Side-chain swaps in a minibinder against a bacterial peptidase A2 domain-containing protein

The starting design was an 86-residue helical minibinder that rested its third and fourth helices, and the loop between them, against a bacterial peptidase A2 domain-containing protein. All structures were predicted, and every outcome was computed from them rather than measured.

Target sequence: MTSMGLFRVSAHLTGPTGQNETVELLVDTGATFLVVPRALAERLELRPTRMCPIQTAGGRKETWPLAEVRLRLDGQEVTTPCLIAAEGPALLGAVALESLLLAADPVARRLVPVEGFVGSSPPRSPVHRAA

Starting design: QELESFLRRLVENSDEESSSFTREMWSIYEEARNSRSRRELIRLLQALAGLFFRYLREVDELSAEIIEGFLEVFRFIRDRIREAAQ

Co-folded model of the target and the binder:
């Protein structure tokens, strides 16, 4: 098993009753949602109110509990849907990234703003240079 | 083409509960397809996220196919933002 192309970021999760933790999220753009393992969901007192259909890697359709959690990452905060998994690592999937306007840079192994994805972070040209 | 055909099918086949969501998704896709403004595309990406979160909260019987539609439009708009960079 390899984890090439995946990386971790530190994020702050807050549940509906104010319980909160700083956690390591495995950035996995092949995953649709933020995924929280059940032990963490219980500590955050997440309230799964419905079941969400998902498609597993084997092509089977499953339904997993769906909740909402407040996610703070990279100076931004959003309330985002999350799936609750019976076990495994917490995952940061595509939908949460899109809602924060972040993109994964798997080569640099970091998150970058979508607005600045093609430009550099350190002093940028005030205007894109022609050629 | 493939995405457009897929989205049209979602609109045509969605039930009453989901139909406003698939129509709005289509509208966002159309605006994004026709936009050359990076700022407008970012606004559309945010609108799509809001629509998706409403879908997840409000619709009783969620559809894996409609969720895939949201993902595909997210990807489309992000690619358009990248193309619009100057």
């Amino acid at each position: 098993m390899t984890s090439m192309g995946l990386f971790r970021v530190s994020a702050h999760l807050t549940g509906p009753t104010g319980q909160n933790e700083t956690v390591e999220l495995l950035v996995d753009t092949g995953a649709t949602f933020l995924v929280v393992p059940r032990a963490l969901a219980e500590r955050l007192e997440l309230r799964p109110t419905r079941m969400c259909p998902i498609q597993t890697a084997g092509g089977r359709k499953e339904t997993w509990p769906l909740a909402e959690v407040r996610l703070r990452l990279d100076g931004q905060e959003v309330t985002t849907p999350c799936l609750i998994a019976a076990e495994g690592p917490a995952l940061l999937g595509a939908v949460a990234l899109e809602s924060l306007l972040l993109a994964a840079d798997p080569v640099a192994r970091r998150l970058v703003p979508v607005e600045g994805f093609v430009g550099s972070s350190p002093p940028r040209s005030p205007v894109h240079r022609a050629a | 083409q493939e995405l457009e055909s897929f989205l049209r099918r979602l609109v045509e086949n969605s039930d009453e509960e989901s139909s406003s969501f698939t129509r709005e998704m289509w509208s966002i896709y159309e605006e994004a397809r026709n936009s050359r403004s990076r700022r407008e595309l970012i606004r559309l990406l945010q609108a799509l996220a809001g629509l998706f979160f409403r879908y997840l909260r409000e619709v009783d019987e969620l559809s894996a196919e409609i969720i895939e539609g949201f993902l595909e439009v997210f990807r489309f708009i992000r690619d358009r933002i990248r193309e619009a960079a100057q």

Residues belong to the binder unless identified as the target's. In helix 3, Phe52, Phe53 and Leu56 covered a hydrophobic patch formed by target Phe33, Pro81 and Val95. The backbone of Leu56, Val59 and Asp60 hydrogen-bonded to target Arg50, while Leu62, Ala64 and Ile67 gathered around target Pro53. Salt bridges joined Arg57 to target Glu68 and Arg78 to target Glu98. Further along the interface, Arg38 hydrogen-bonded to the backbone of target Val114 and Glu115.

1. Asp60Gln left predicted affinity about the same as that of the starting design. Both residues hydrogen-bonded to target Arg50 through the loop backbone, which probably explains why the negative charge was dispensable. Elsewhere, Phe53 lost contact with target Val95. The swap was not kept.

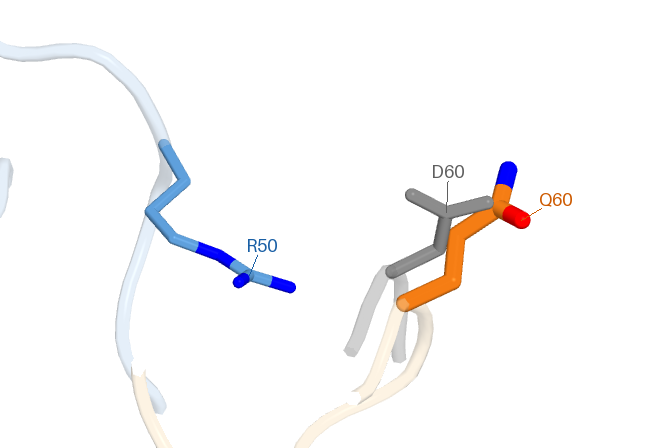
Asp60Gln beside target Arg50, with the old side chain in gray, the new one in orange and target residues in blue. In every panel, a dashed line is a polar contact in that particular model; the description keeps to bonds found in a majority of the models.

2. With Arg78Trp, the modelled interaction was essentially unchanged. This helix 4 swap gave up the salt bridge to target Glu98 and laid an indole ring against target Ala103 and Val114, while Ile42 gained contact with target Leu101. The new nonpolar contacts may have offset the lost charge pair. Arg78 stayed.

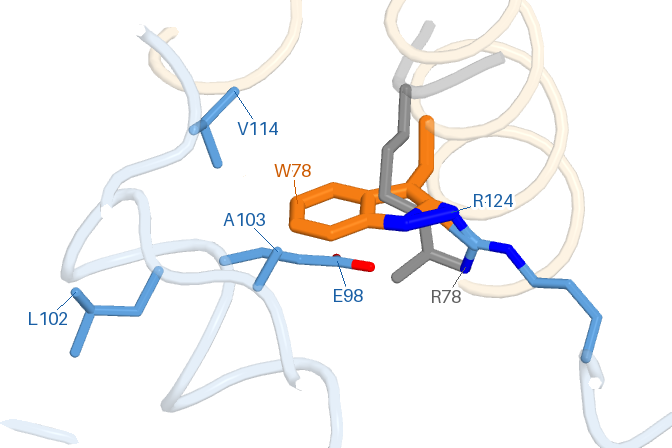
Arg78Trp with target Glu98, Ala103 and Val114.

3. Arg57Glu underperformed in silico. Arg57, in helix 3, had formed a salt bridge with target Glu68, whereas the variant could not be placed reliably on the target. Its contacts were therefore unknown, but replacing an attractive pair with two neighbouring negative charges was a likely cause. The starting design remained the best design so far.

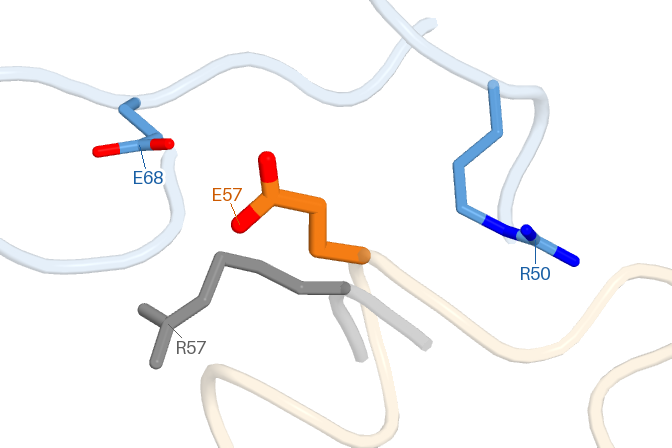
Arg57Glu near target Arg50 and Glu68.

4. Leu45Ile made no appreciable difference to predicted binding. Leucine at this helix 3 position only grazed target Glu98 and Leu101, and isoleucine sat more firmly against Glu98. A rearranged hydrocarbon side chain apparently had little to offer that acidic residue, and the swap was dropped.

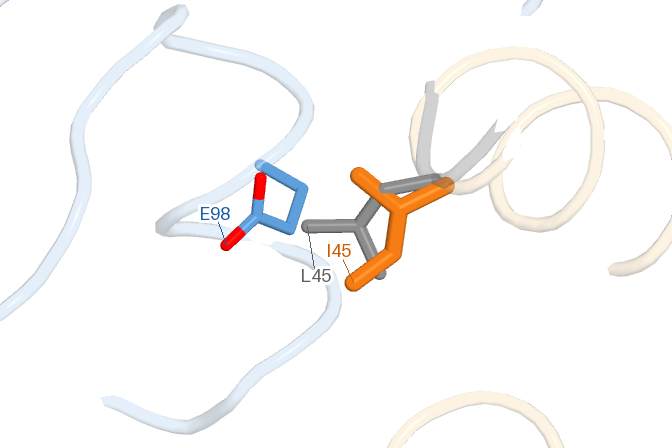
Leu45Ile beside target Glu98, with the old binder superimposed on the new pose.

5. Ser14Ala performed on a par with the starting design in silico. Position 14 lay in a loop away from the interface, and neither residue made lasting contact with the target. Serine was retained.

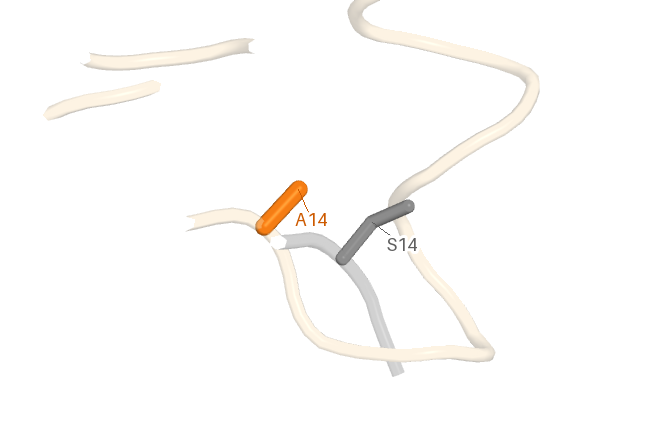
Ser14Ala, with no target residue close enough to be drawn.

6. For Leu45Ala/Phe53Asn, predicted affinity held steady. Ala45 only brushed target Glu98. Phe53 had rested on target Pro81, Val95 and Ser99, while the smaller, polar Asn53 scarcely reached Pro81. The tolerance of this loss suggested that the ring contributed less than its contacts implied, although the two swaps could have offset each other. Neither was carried forward.

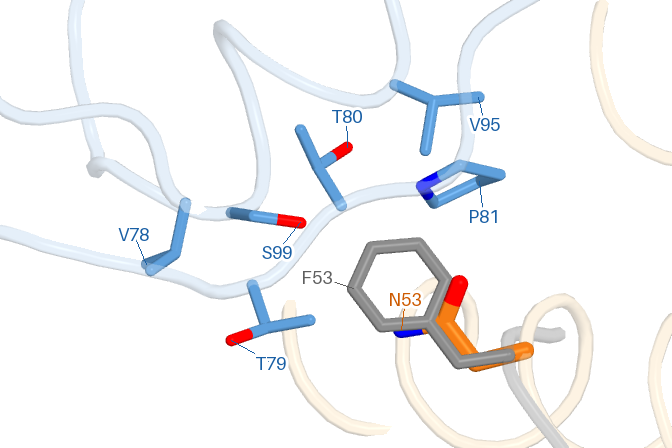
Phe53Asn with target Thr80, Pro81, Val95 and Ser99.

7. Tyr55Trp was predicted to boost binding. Neither aromatic residue at this helix 3 position made sustained contact with the target, so direct contacts did not explain the gain. The binder shifted on the target, possibly because the larger ring altered how its own helices fitted together. This variant became the best design so far.

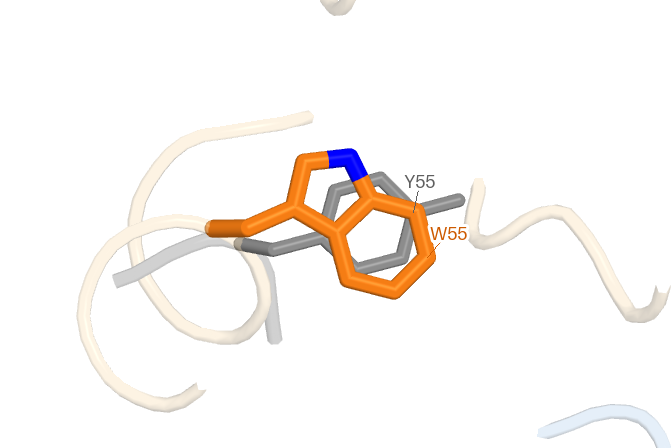
Tyr55Trp, with no target residue within drawing range.

8. With Phe53Leu/Phe74Tyr/Arg75Lys, predicted affinity increased greatly. Phe53 had contacted target Thr80, Pro81, Val95 and Ser99, and Leu53 kept only Pro81. In helix 4, Tyr74 preserved the phenylalanine's contact with target Glu98 and added target Ala94. Lys75 lightly touched target Thr29, where Arg75 had had no steady partner.

The binder moved again, bringing Ala49 against target Glu98 and both Phe52 and Ile67 against target Thr32. Leu71 eased away from that threonine, and Arg78 lost its salt bridge. A smaller residue at 53 and a more polar ring at 74 may have allowed better seating, but this variant alone could not apportion the credit. All three swaps were carried forward.

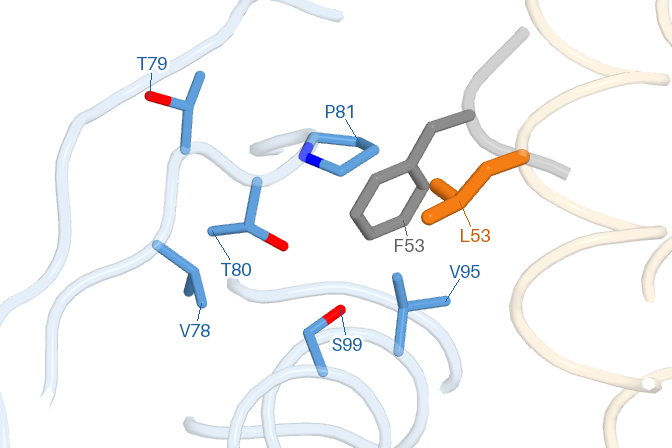
Phe53Leu with target Thr80, Pro81, Val95 and Ser99.

9. Phe52Tyr/Leu71Ile was expected to reduce affinity sharply. Phe52 had nestled among target Thr32, Phe33 and Val95, while Leu71, in helix 4, skimmed target residues Thr29 to Thr32 and Ala94. No dependable binding arrangement emerged for the variant. A hydroxyl forced into a largely nonpolar site, or a β-branched residue disturbing helix 4, could have been responsible. Both swaps were discarded.

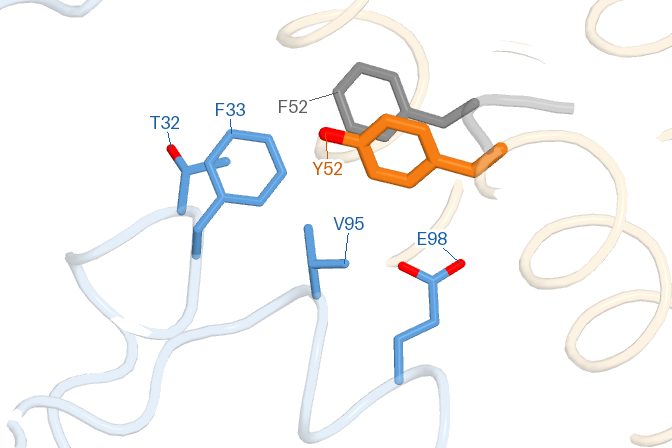
Phe52Tyr with target Thr32, Phe33, Val95 and Glu98.

10. The modelled interaction got weaker with Tyr74Phe, which reversed one swap from variant 8. The ring stayed against target Glu98 but lost target Ala94, and the binder shifted. Ala49, Phe52 and Leu53 lost their contacts with target Glu98, Thr32 and Pro81, respectively. New contacts from Ile42, Arg57 and Leu71 evidently did not compensate. This isolated a contribution from the tyrosine hydroxyl, which may have helped orient the binder against the target helix, although no specific hydrogen bond was identified. Tyr74 was kept.

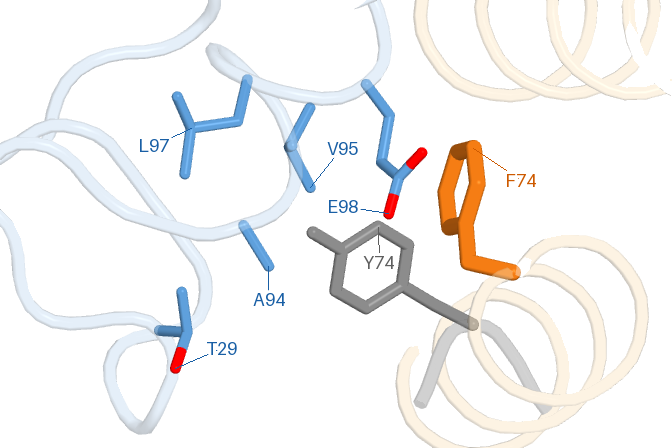
Tyr74Phe with target Ala94, Val95 and Glu98.

11. Ala64Val had no clear effect on predicted affinity. Alanine in helix 4 already touched target Pro53, and valine extended the contact to target Ile54, while Arg82 gained contact with target Gly119. The site had room for a larger side chain but apparently little use for one, so Ala64 remained.

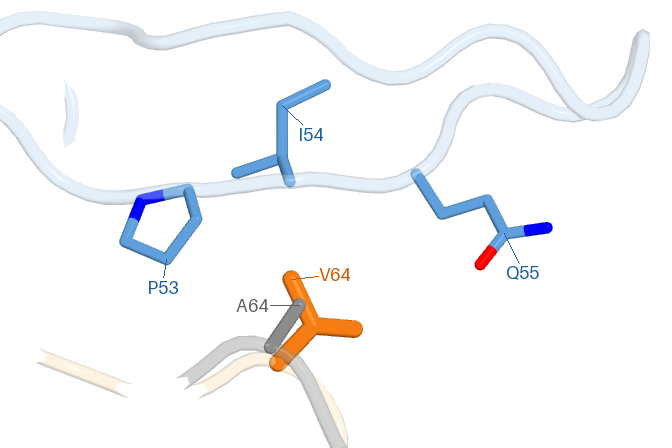
Ala64Val with target Pro53, Ile54 and Gln55.

12. Arg82Leu was predicted to diminish binding. Near the end of helix 4, leucine preserved the arginine's contact with target Phe117 and added target Ala103, but Arg78 lost a hydrogen bond to target Thr29. That loss, or the removal of a charged group suited to the edge of an interface, may have outweighed the added nonpolar contact. The swap was not adopted.

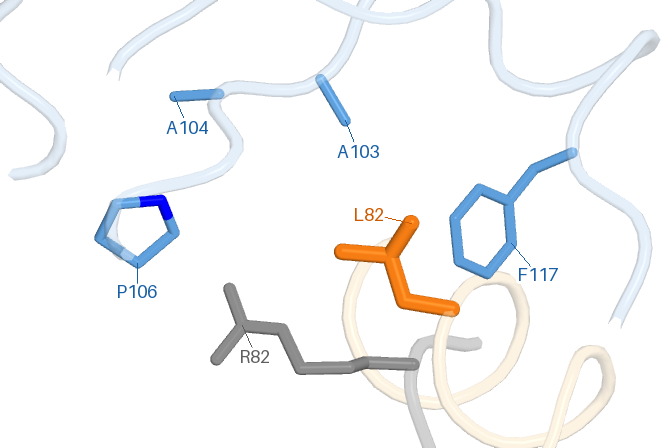
Arg82Leu with target Ala103, Pro106 and Phe117.

13. Leu62Arg/Ile81Val underperformed the best design so far by a wide margin in silico. In the loop, Leu62 had lain against target Arg50, Cys52 and Pro53, and in helix 4, Ile81 had met target Phe117. The variant's position on the target was too uncertain to assign contacts. Arginine at 62 would bring positive charge next to target Arg50 and remove a hydrophobic anchor, which offered a plausible explanation, but the shorter Val81 may also have contributed. Neither swap was kept.

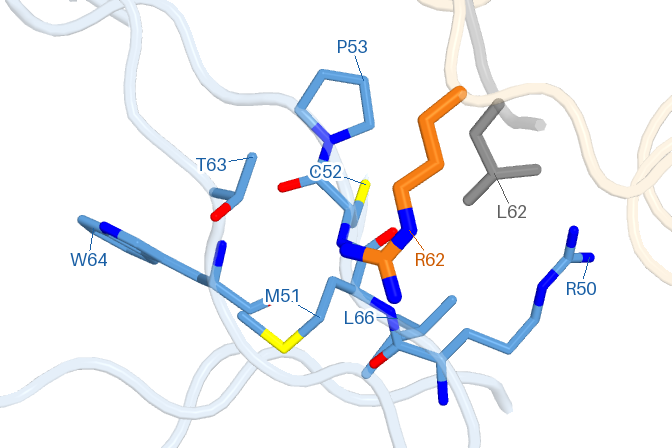
Leu62Arg near target Arg50, Cys52 and Pro53, with the variant superimposed on the earlier design's pose.

14. Leu45Asn was expected to enhance affinity. Leucine had simply leaned on target Glu98, whereas asparagine hydrogen-bonded to that residue's backbone and touched target Leu101. The binder repositioned, with Ile42 moving from target Val114 to Leu101 and Leu53 reaching target Glu68 and Thr79. Arg38 gave up its hydrogen bonds to the backbone of target Val114 and Glu115.

Isoleucine and alanine, tried at 45 in an earlier background, had brought no gain, and neither side chain can form a hydrogen bond. The amide's pairing with the target backbone was thus a likely source of the improvement. This variant became the best design so far.

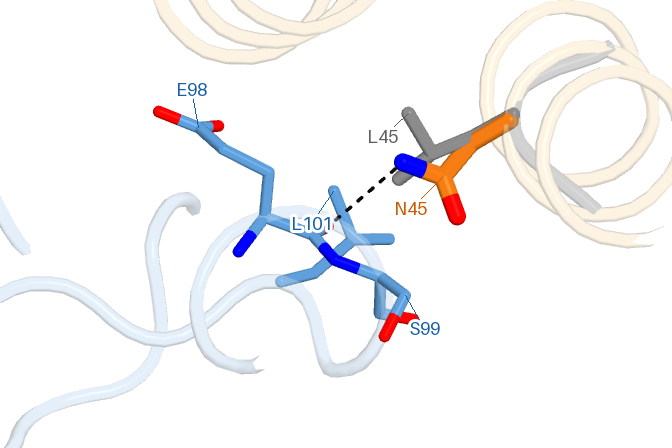
Leu45Asn with target Glu98, Ser99 and Leu101, with the old binder superimposed on the new pose.

15. The modelled interaction got stronger with Ala49Asn/Leu62Ile. Ala49, in helix 3, had by then only glanced off target Ser99, while Asn49 formed a hydrogen bond to the backbone of target Thr79. Ile62 kept the leucine's contacts with target Arg50 and Cys52 and added Pro53, which the leucine had no longer been reaching. Phe52 also gained contact with target Pro81. Either the new polar bond or a closer hydrophobic fit in the loop could have produced the gain, and both swaps were carried forward.

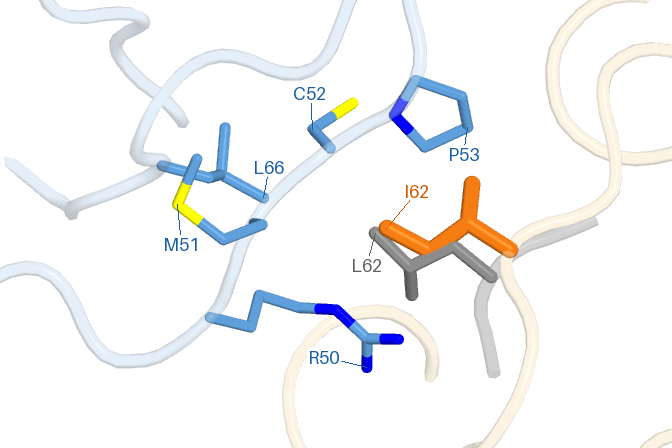
Leu62Ile with target Arg50, Cys52, Pro53 and Leu66.

16. Leu53Met left predicted binding practically unaltered. Methionine met the same target residues as leucine, namely Glu68, Thr79, Thr80 and Pro81, and Asn49 gained contact with target Ser99. The two similarly sized nonpolar side chains appeared interchangeable here, and Leu53 was retained.

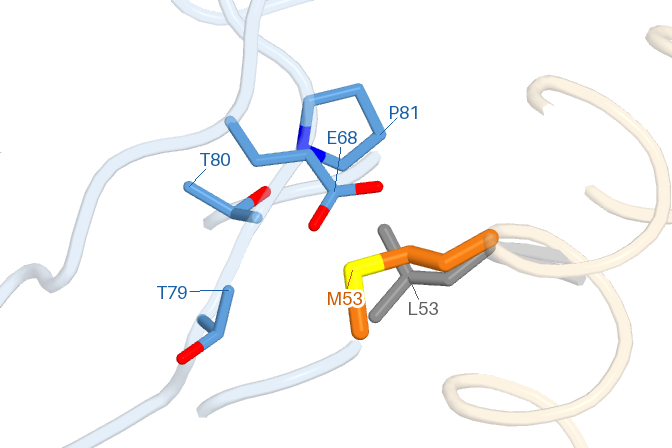
Leu53Met with target Glu68, Thr79, Thr80 and Pro81.

The best design overall was variant 15, which carried Leu45Asn/Ala49Asn/Phe53Leu/Tyr55Trp/Leu62Ile/Phe74Tyr/Arg75Lys. It far outperformed the starting design in silico, and its interface was predicted with confidence.

Final design: QELESFLRRLVENSDEESSSFTREMWSIYEEARNSRSRRELIRLNQALNGLFLRWLREVDEISAEIIEGFLEVYKFIRDRIREAAQ

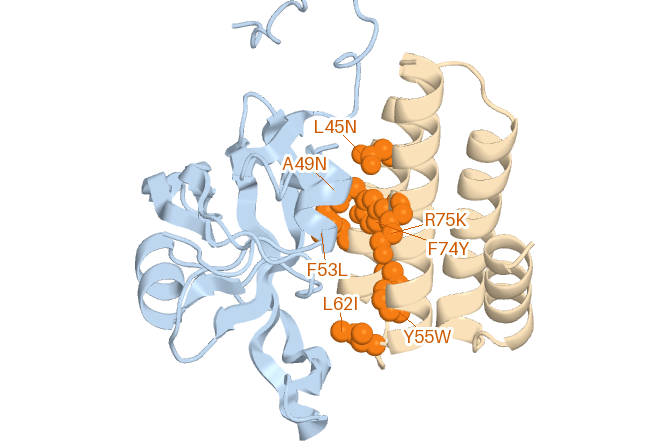
The final complex, with the target in pale blue, the binder in pale orange and the side chains that differ from the start as orange spheres.

Against this target, the predictions favored a hydrophobic centre flanked by well-placed polar groups. In the final model, Phe52 and Leu56 in helix 3, with Ile67 and Leu71 in helix 4, covered the patch around target Phe33, Pro81 and Val95, and leucine or methionine served equally well at 53. The predictions favored asparagine at 45 for the backbone of target Glu98, tyrosine over phenylalanine at 74, arginine at 57 opposite target Glu68, and tryptophan at 55 for reasons the contacts left open. The loop held target Arg50 through its backbone and a branched hydrophobic residue at 62. Asn49, which bonded to the backbone of target Thr79, and Ile62 were supported only as a pair.

The predictions disfavored glutamate at 57 and leucine in place of Arg82. They most strongly disfavored Phe52Tyr/Leu71Ile and Leu62Arg/Ile81Val, which cautioned against polar or charged groups at the hydrophobic anchors, although those swaps were never tested singly. Added nonpolar bulk at 64 or 78 brought no predicted benefit, so more contact alone did not make a better design.